The target was a DUF2384 domain-containing protein from Sphingobacteriaceae, possibly one domain of the full protein. Its site was a largely helical surface with a hydrophobic middle and polar and charged residues around the edge.

Target sequence: MEKGNKKSTPKKAVYQAETNASKNIVNDYAVAYVKTANGVDAAAYHPFYANEVALLTSSKKGLDAKAALDFLNLSGFSHQQFQDTFKTTVKTIQNYTNQAQRLDASLSEKILKAFALFEKGIGLFGSADVFHNWLNKPAYGLGNQTPFDLLDTFTGINLIEEELIRLEYGDLA

Starting minibinder, 69 residues: STEKEALEIFSRNMGLDKEELKKVFKEAKEKLKDNPLNAKLDDKVFEKGLKSGEGIYPIMEVLVLVIPQ

Structure prediction before any mutation:
Amino acid sequence: MEKGNKKSTPKKAVYQAETNASKNIVNDYAVAYVKTANGVDAAAYHPFYANEVALLTSSKKGLDAKAALDFLNLSGFSHQQFQDTFKTTVKTIQNYTNQAQRLDASLSEKILKAFALFEKGIGLFGSADVFHNWLNKPAYGLGNQTPFDLLDTFTGINLIEEELIRLEYGDLA
Amino acid sequence: STEKEALEIFSRNMGLDKEELKKVFKEAKEKLKDNPLNAKLDDKVFEKGLKSGEGIYPIMEVLVLVIPQ
């Protein structure tokens, strides 16, 4: 079992991107792809949302309920934050896992979009903890709304995705 | 490895064990015979990916598109 201190180490990995951005672009992506302490990596679900067709087909099939617990662990959401976002409880998800019950299409889609958001956010901010902190503070590019408050709808998630794209491409230019 | 975990997650969510995954890979190669995506379905990469997870993401991404849901 890995006992890694996921926050004390990732800041060291991120510091190099700030000091030599042009030389470290490729290396920064590799370093920012830091495995979480529980073994779930940010891209583990990527094949299911790599494009819109993948997202649609995977959502319709429905995810194994453990996927929601994997997201909880990757994101560092509190149980209340999980409930506010997904409109179900961690207890309910645990019951689904025990009963081998799959997630329905809409919850599966939201979990996958949340994974996609965290994969991009971790890539931009260096770690899940830093991205989670950004989600919890007013964001200028979202009209000073707190991004976390937008997570409970697909439109809100899409707005956050668009802001991350702007931070990656438009504002860096 | 991280990629080996991704393969386990893929198998669980697709409902395929490793033997079924091998069968699906062969079926995908035939189905995509004249499609550019076939280039991503390399036999040596897949065999290595089954053992270690290495290089498995591009293959899993294609399989999601081809396997009926």

All structures and binding changes here came from computational prediction, not from lab measurements.

The binder started out using mainly two helices. Helix 1 lay along target Asp41, Tyr45 and Phe48 and reached Asp64, while helix 5 covered target Pro47, Ala50, Val53 and Ala54. Each mutant was made from the best design so far and compared with it.

The first mutant was Tyr57Met in helix 5, where the tyrosine touched target Ala43 and Pro47 and hydrogen-bonded to the Ala43 backbone. Predicted binding improved, and the substitution was kept. Methionine retained only the Pro47 contact, but binder Thr2 and Glu5 gained hydrogen bonds to target Asp41. A slimmer side chain may have let helix 1 settle against that loop.

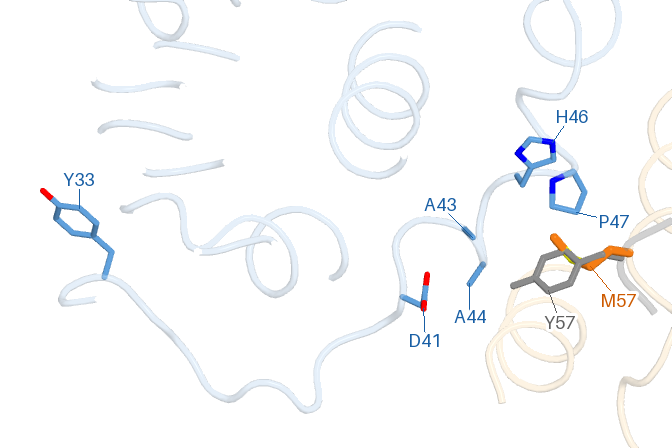
Tyr57Met, with the old side chain in gray, the new one in orange and target residues, including Asp41, Ala43 and Pro47, in blue. Throughout, dashed lines are the polar contacts of just the one model drawn; the description keeps to bonds found in a majority of the models.

Ala6Trp enlarged a helix 1 residue that rested against target Ala44. It made predicted binding weaker. Tryptophan still touched Ala44, but both new hydrogen bonds to target Asp41 disappeared, suggesting that its bulk displaced the start of the helix.

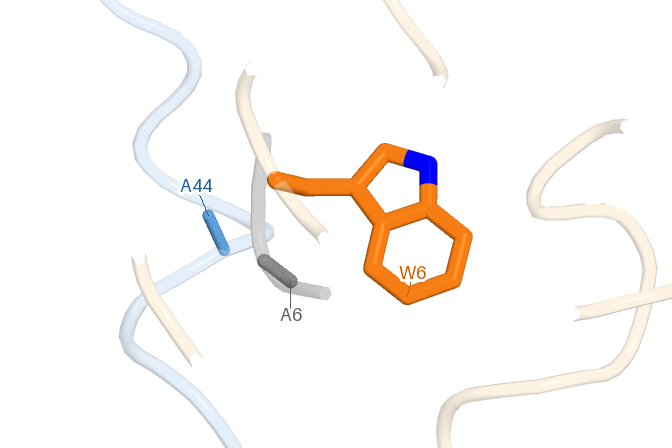
Ala6Trp beside target Ala44, with the old binder laid onto the new pose.

Ala6Glu came paired with Glu61Gln, changing the neighbor of target Ala44 and a helix 5 residue lying on target Pro47 and Ala50. This mutant was predicted to be a weaker binder than the best design so far. Glu6 stayed on Ala44 and Gln61 touched target His46 and Pro47, while binder Thr2 lost hold of target Asp41 and Ala43. Crowding at position 6 was plausible again, though either substitution could have been responsible.

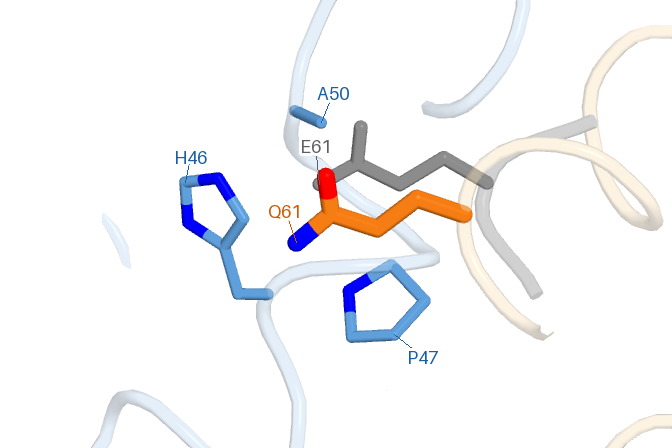
Glu61Gln with target His46, Pro47 and Ala50.

Ile9Met replaced a helix 1 side chain that sat against target Ala44 and Tyr45. The computed outcome was a loss in binding. Methionine kept Tyr45 but gave up Ala44, so the branched isoleucine probably filled this spot better than a flexible chain.

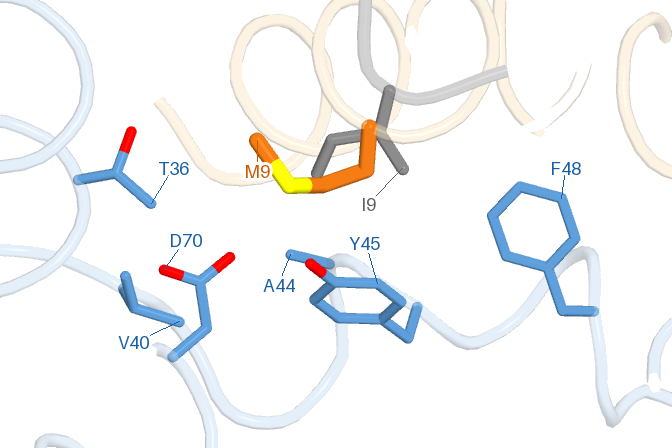
Ile9Met among target Val40, Ala44, Tyr45 and Phe48.

Met60Trp put a large ring where helix 5 met target Pro47. Modelled binding suffered. Tryptophan found no additional partner, and the hydrogen bonds from binder Thr2 and Glu5 to target Asp41 were lost. Bulk on one helix seemed able to disturb the seating of the other.

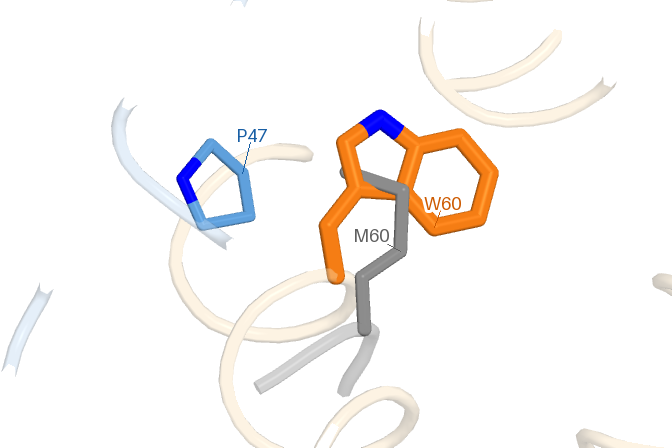
Met60Trp next to target Pro47.

Asn13Lys changed a helix 1 residue that touched target Phe48 and Leu63, hydrogen-bonded to the backbone of target Asp64, and used its own backbone to bond to target Arg102. It made predicted binding far weaker. No reliable pose emerged, so the new contacts were unknown. Presumably a long, charged lysine could not reproduce the short amide's hydrogen-bonding geometry.

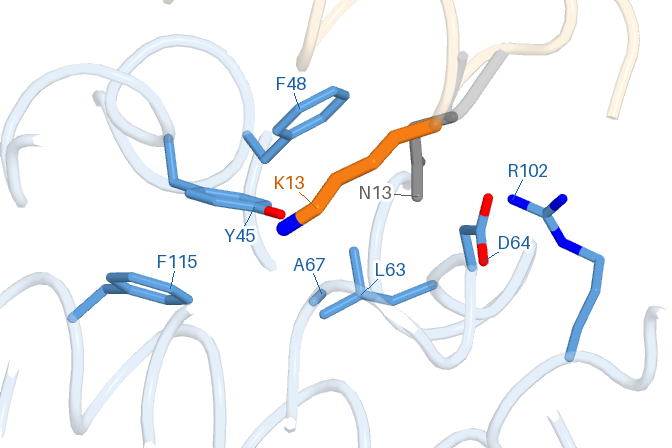
Asn13Lys laid onto the earlier design's pose, near target Phe48, Leu63, Asp64 and Arg102.

Ile9Tyr returned to the binder residue on target Ala44 and Tyr45. This mutant was a far weaker binder in the prediction, and it could not be placed on the target with confidence. Taken with the methionine result, that suggested a space suited to a compact hydrophobic side chain.

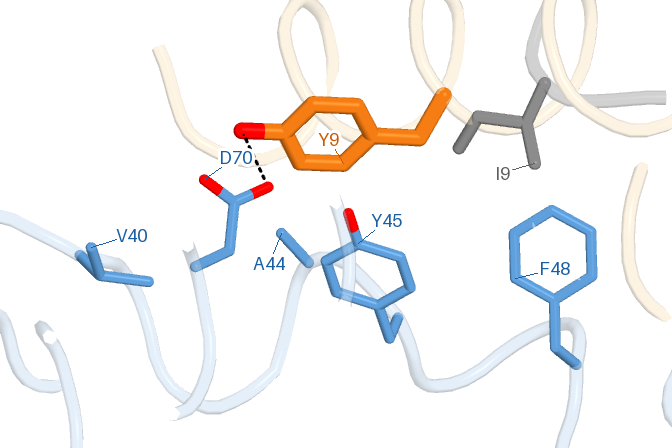
Ile9Tyr with target Val40, Ala44, Tyr45 and Phe48.

Ala6Tyr and Met57Phe together introduced rings at binder positions touching target Ala44 and Pro47, respectively. The outcome was a large loss in predicted binding. Tyr6 hydrogen-bonded to target Asp41 and Phe57 touched target Ala43 and Pro47, but binder Thr2 lost Asp41 and Ala43. The new contacts may have come at the expense of a better arrangement, although neither substitution was tested alone.

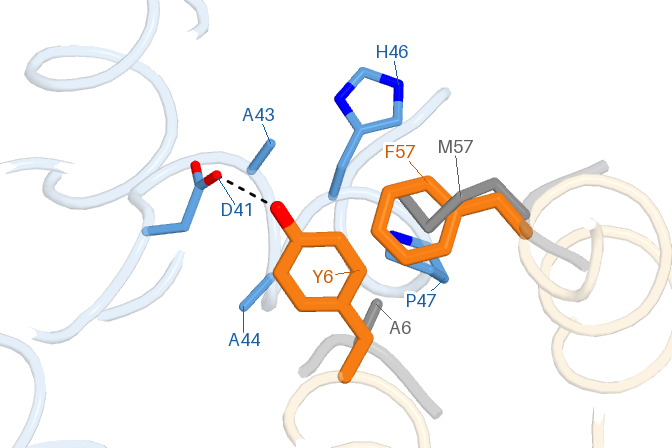
Ala6Tyr and Met57Phe with target Asp41, Ala43, Ala44 and Pro47.

Ala6His and Phe10Leu both fell in helix 1, where the alanine met target Ala44 and the phenylalanine met target Phe48. Predicted binding suffered badly. His6 hydrogen-bonded to target Asp41, again as binder Thr2 let go, and Leu10 touched target Pro47 and Phe48. Crowding at position 6, loss of the aromatic pairing, or both could have done the damage.

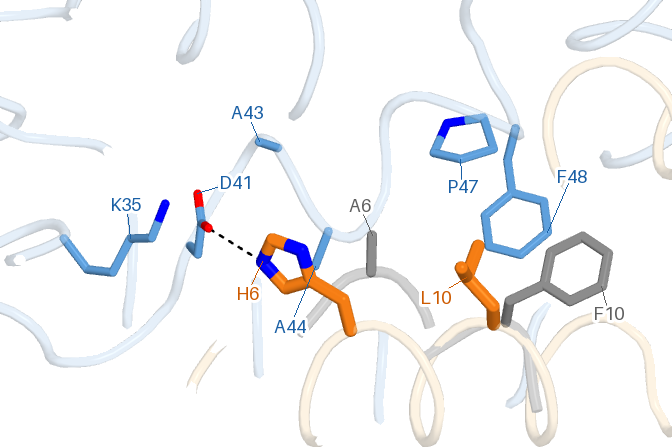
Ala6His and Phe10Leu with target Asp41, Ala44, Pro47 and Phe48.

Met60Leu revisited a helix 5 contact with target Pro47. It made predicted binding stronger and was carried forward. Leucine touched the same proline, and binder Asn13 gained another hydrogen bond to target Arg102. The local contacts did not explain the gain, but leucine, less flexible than methionine and smaller than tryptophan, may have seated the helix more neatly.

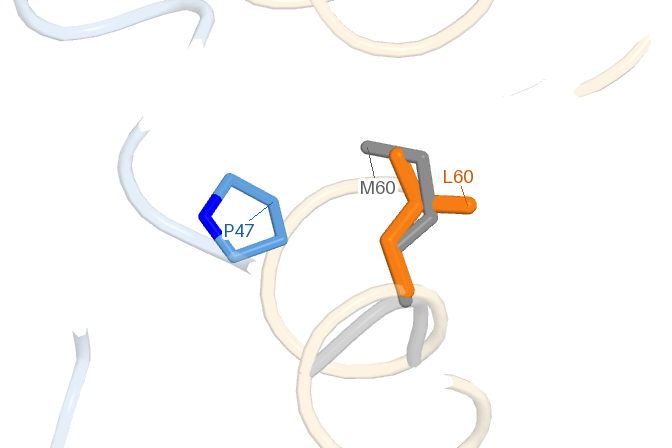
Met60Leu next to target Pro47.

Glu5Arg reversed the charge of a helix 1 residue that touched target Val40 and bonded to the backbone of target Asp41. This mutant was about the same as the best design so far in predicted binding, and it was not kept. Arginine traded those contacts for target Ala44 and came near the positive target Lys66. The contacts did not show why that trade cost so little.

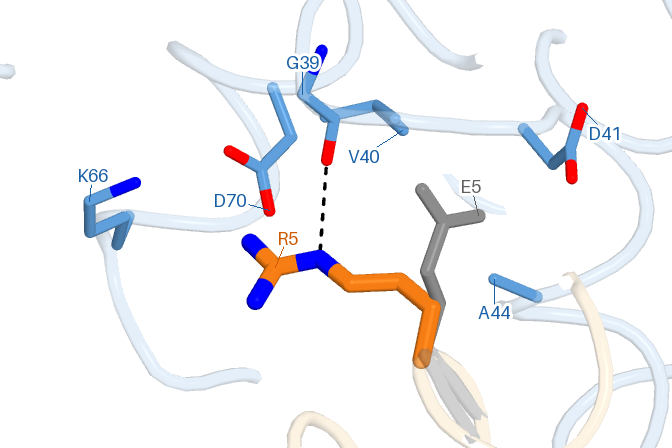
Glu5Arg with target Val40, Asp41, Ala44 and Lys66.

Ile9Ala and Leu65Arg altered both helices, replacing the isoleucine on target Ala44 and Tyr45 and the leucine on target Val53 and Ala54. The computed outcome was a large loss in binding. Ala9 reached only Tyr45, Arg65 merely grazed target Asn51 and Val53, and binder Asn13 lost its extra bond to target Arg102. Both substitutions removed hydrophobic contact, so both may have contributed.

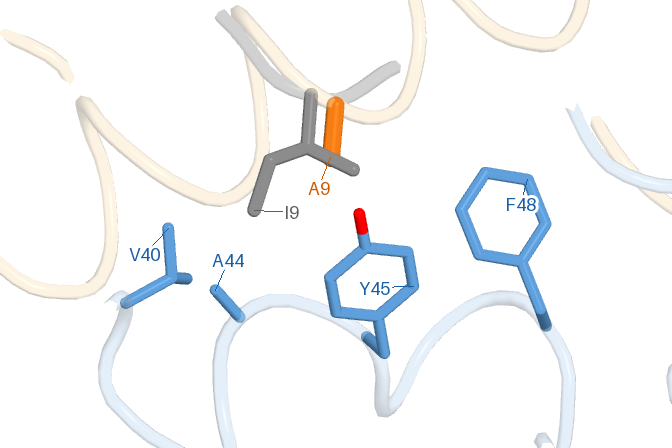
Ile9Ala with target Val40, Ala44, Tyr45 and Phe48.

Glu5Gln came with Pro68Asn. The glutamate had contacted target Val40 and Asp41, whereas the proline, at the end of helix 5, had no consistent partner. Predicted binding improved, and both substitutions were kept. Gln5 held the old contacts and added a hydrogen bond to the backbone of target Gly39, while Asn68 touched target Thr57 and bonded to target Ser58. Amides can both donate and accept hydrogen bonds, which probably suited these polar edges, but the credit could not be divided.

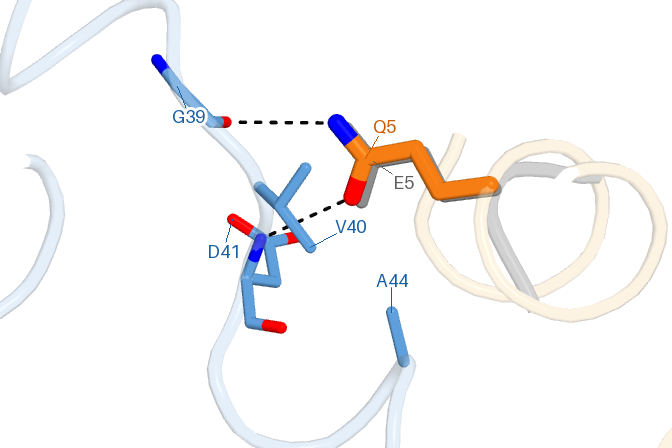
Glu5Gln with target Gly39, Val40 and Asp41.

Arg12Asp reversed a helix 1 charge that formed salt bridges with target Asp64 and Asp70; the arginine also bonded to target Tyr45 and lay against target Lys66. The substitution made predicted binding weaker. Aspartate made no lasting contact, and neighboring binder Asn13 lost target Leu63 and a bond to target Arg102. A short acid was presumably a poor match for two target carboxylates.

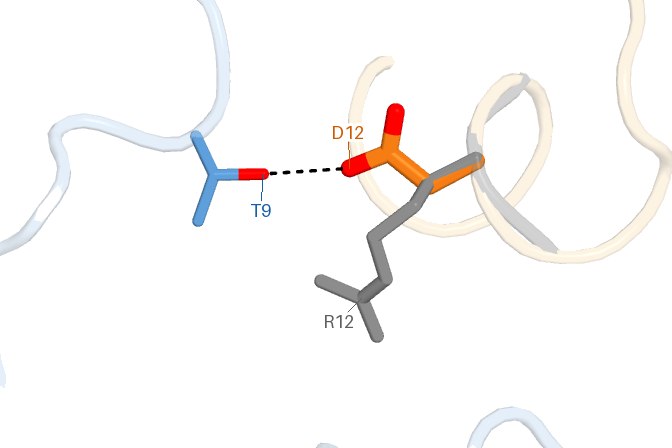
Arg12Asp with target Thr9, the old binder laid onto the new pose.

Met57Gln and Asn68Thr changed the helix 5 methionine on target Pro47 and the asparagine at target Thr57 and Ser58. This mutant was predicted to bind more weakly than the best design so far. Gln57 bonded to the backbone of target Ala43 but left Pro47, and Thr68 bonded to Thr57 instead of Ser58. Losing hydrophobic cover on the proline was one plausible cause, though the pairing left that open.

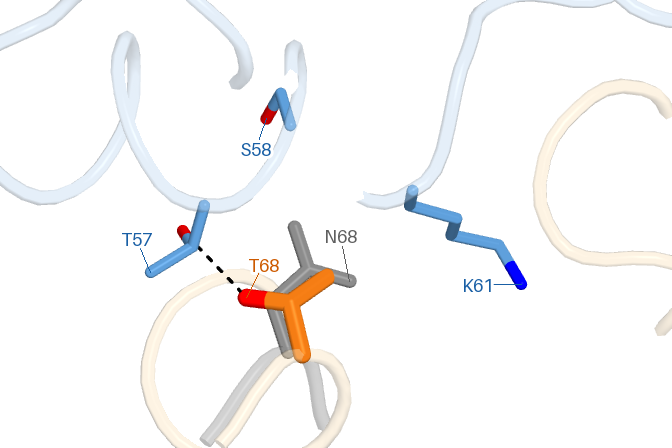
Asn68Thr with target Thr57, Ser58 and Lys61.

The best design overall carried Glu5Gln, Tyr57Met, Met60Leu and Pro68Asn. It was predicted to bind far better than the starting design, with a confidently modelled interface.

Final sequence: STEKQALEIFSRNMGLDKEELKKVFKEAKEKLKDNPLNAKLDDKVFEKGLKSGEGIMPILEVLVLVINQ

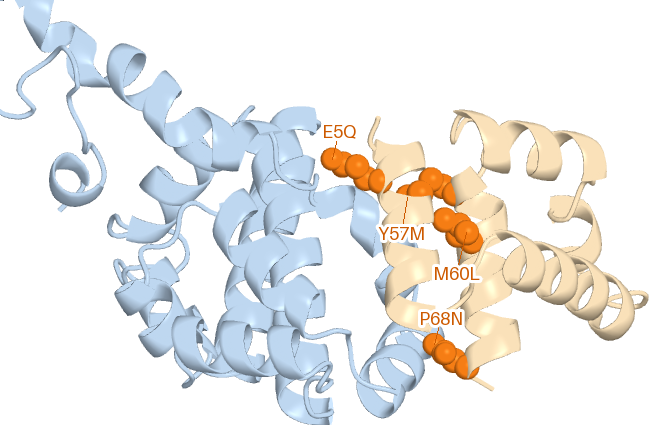
The final complex, with the target in pale blue, the binder in pale orange and the side chains that differ from the start as orange spheres.

Against this target, the predictions favored a snug hydrophobic center: binder Ile9 on target Val40, Ala44 and Tyr45, and medium-sized, nonaromatic Met57 and Leu60 on target Pro47. Binder Phe10, Val64 and Leu65 covered target Phe48, Val53 and Ala54, though none was changed on its own. Around that center, they favored binder Arg12 facing target Asp64 and Asp70, and the short amide of binder Asn13 by target Asp64 and Arg102. They also favored, as a pair, amides at binder positions 5 and 68, reaching the target's Gly39 to Asp41 backbone and Ser58. Binder position 6 fared best as alanine, apparently leaving Thr2 free to reach target Asp41. The things to avoid were bulk at binder positions 6 and 60, reshaping position 9, an acid at 12, lysine at 13 and, more tentatively, polar side chains at 57 and 65.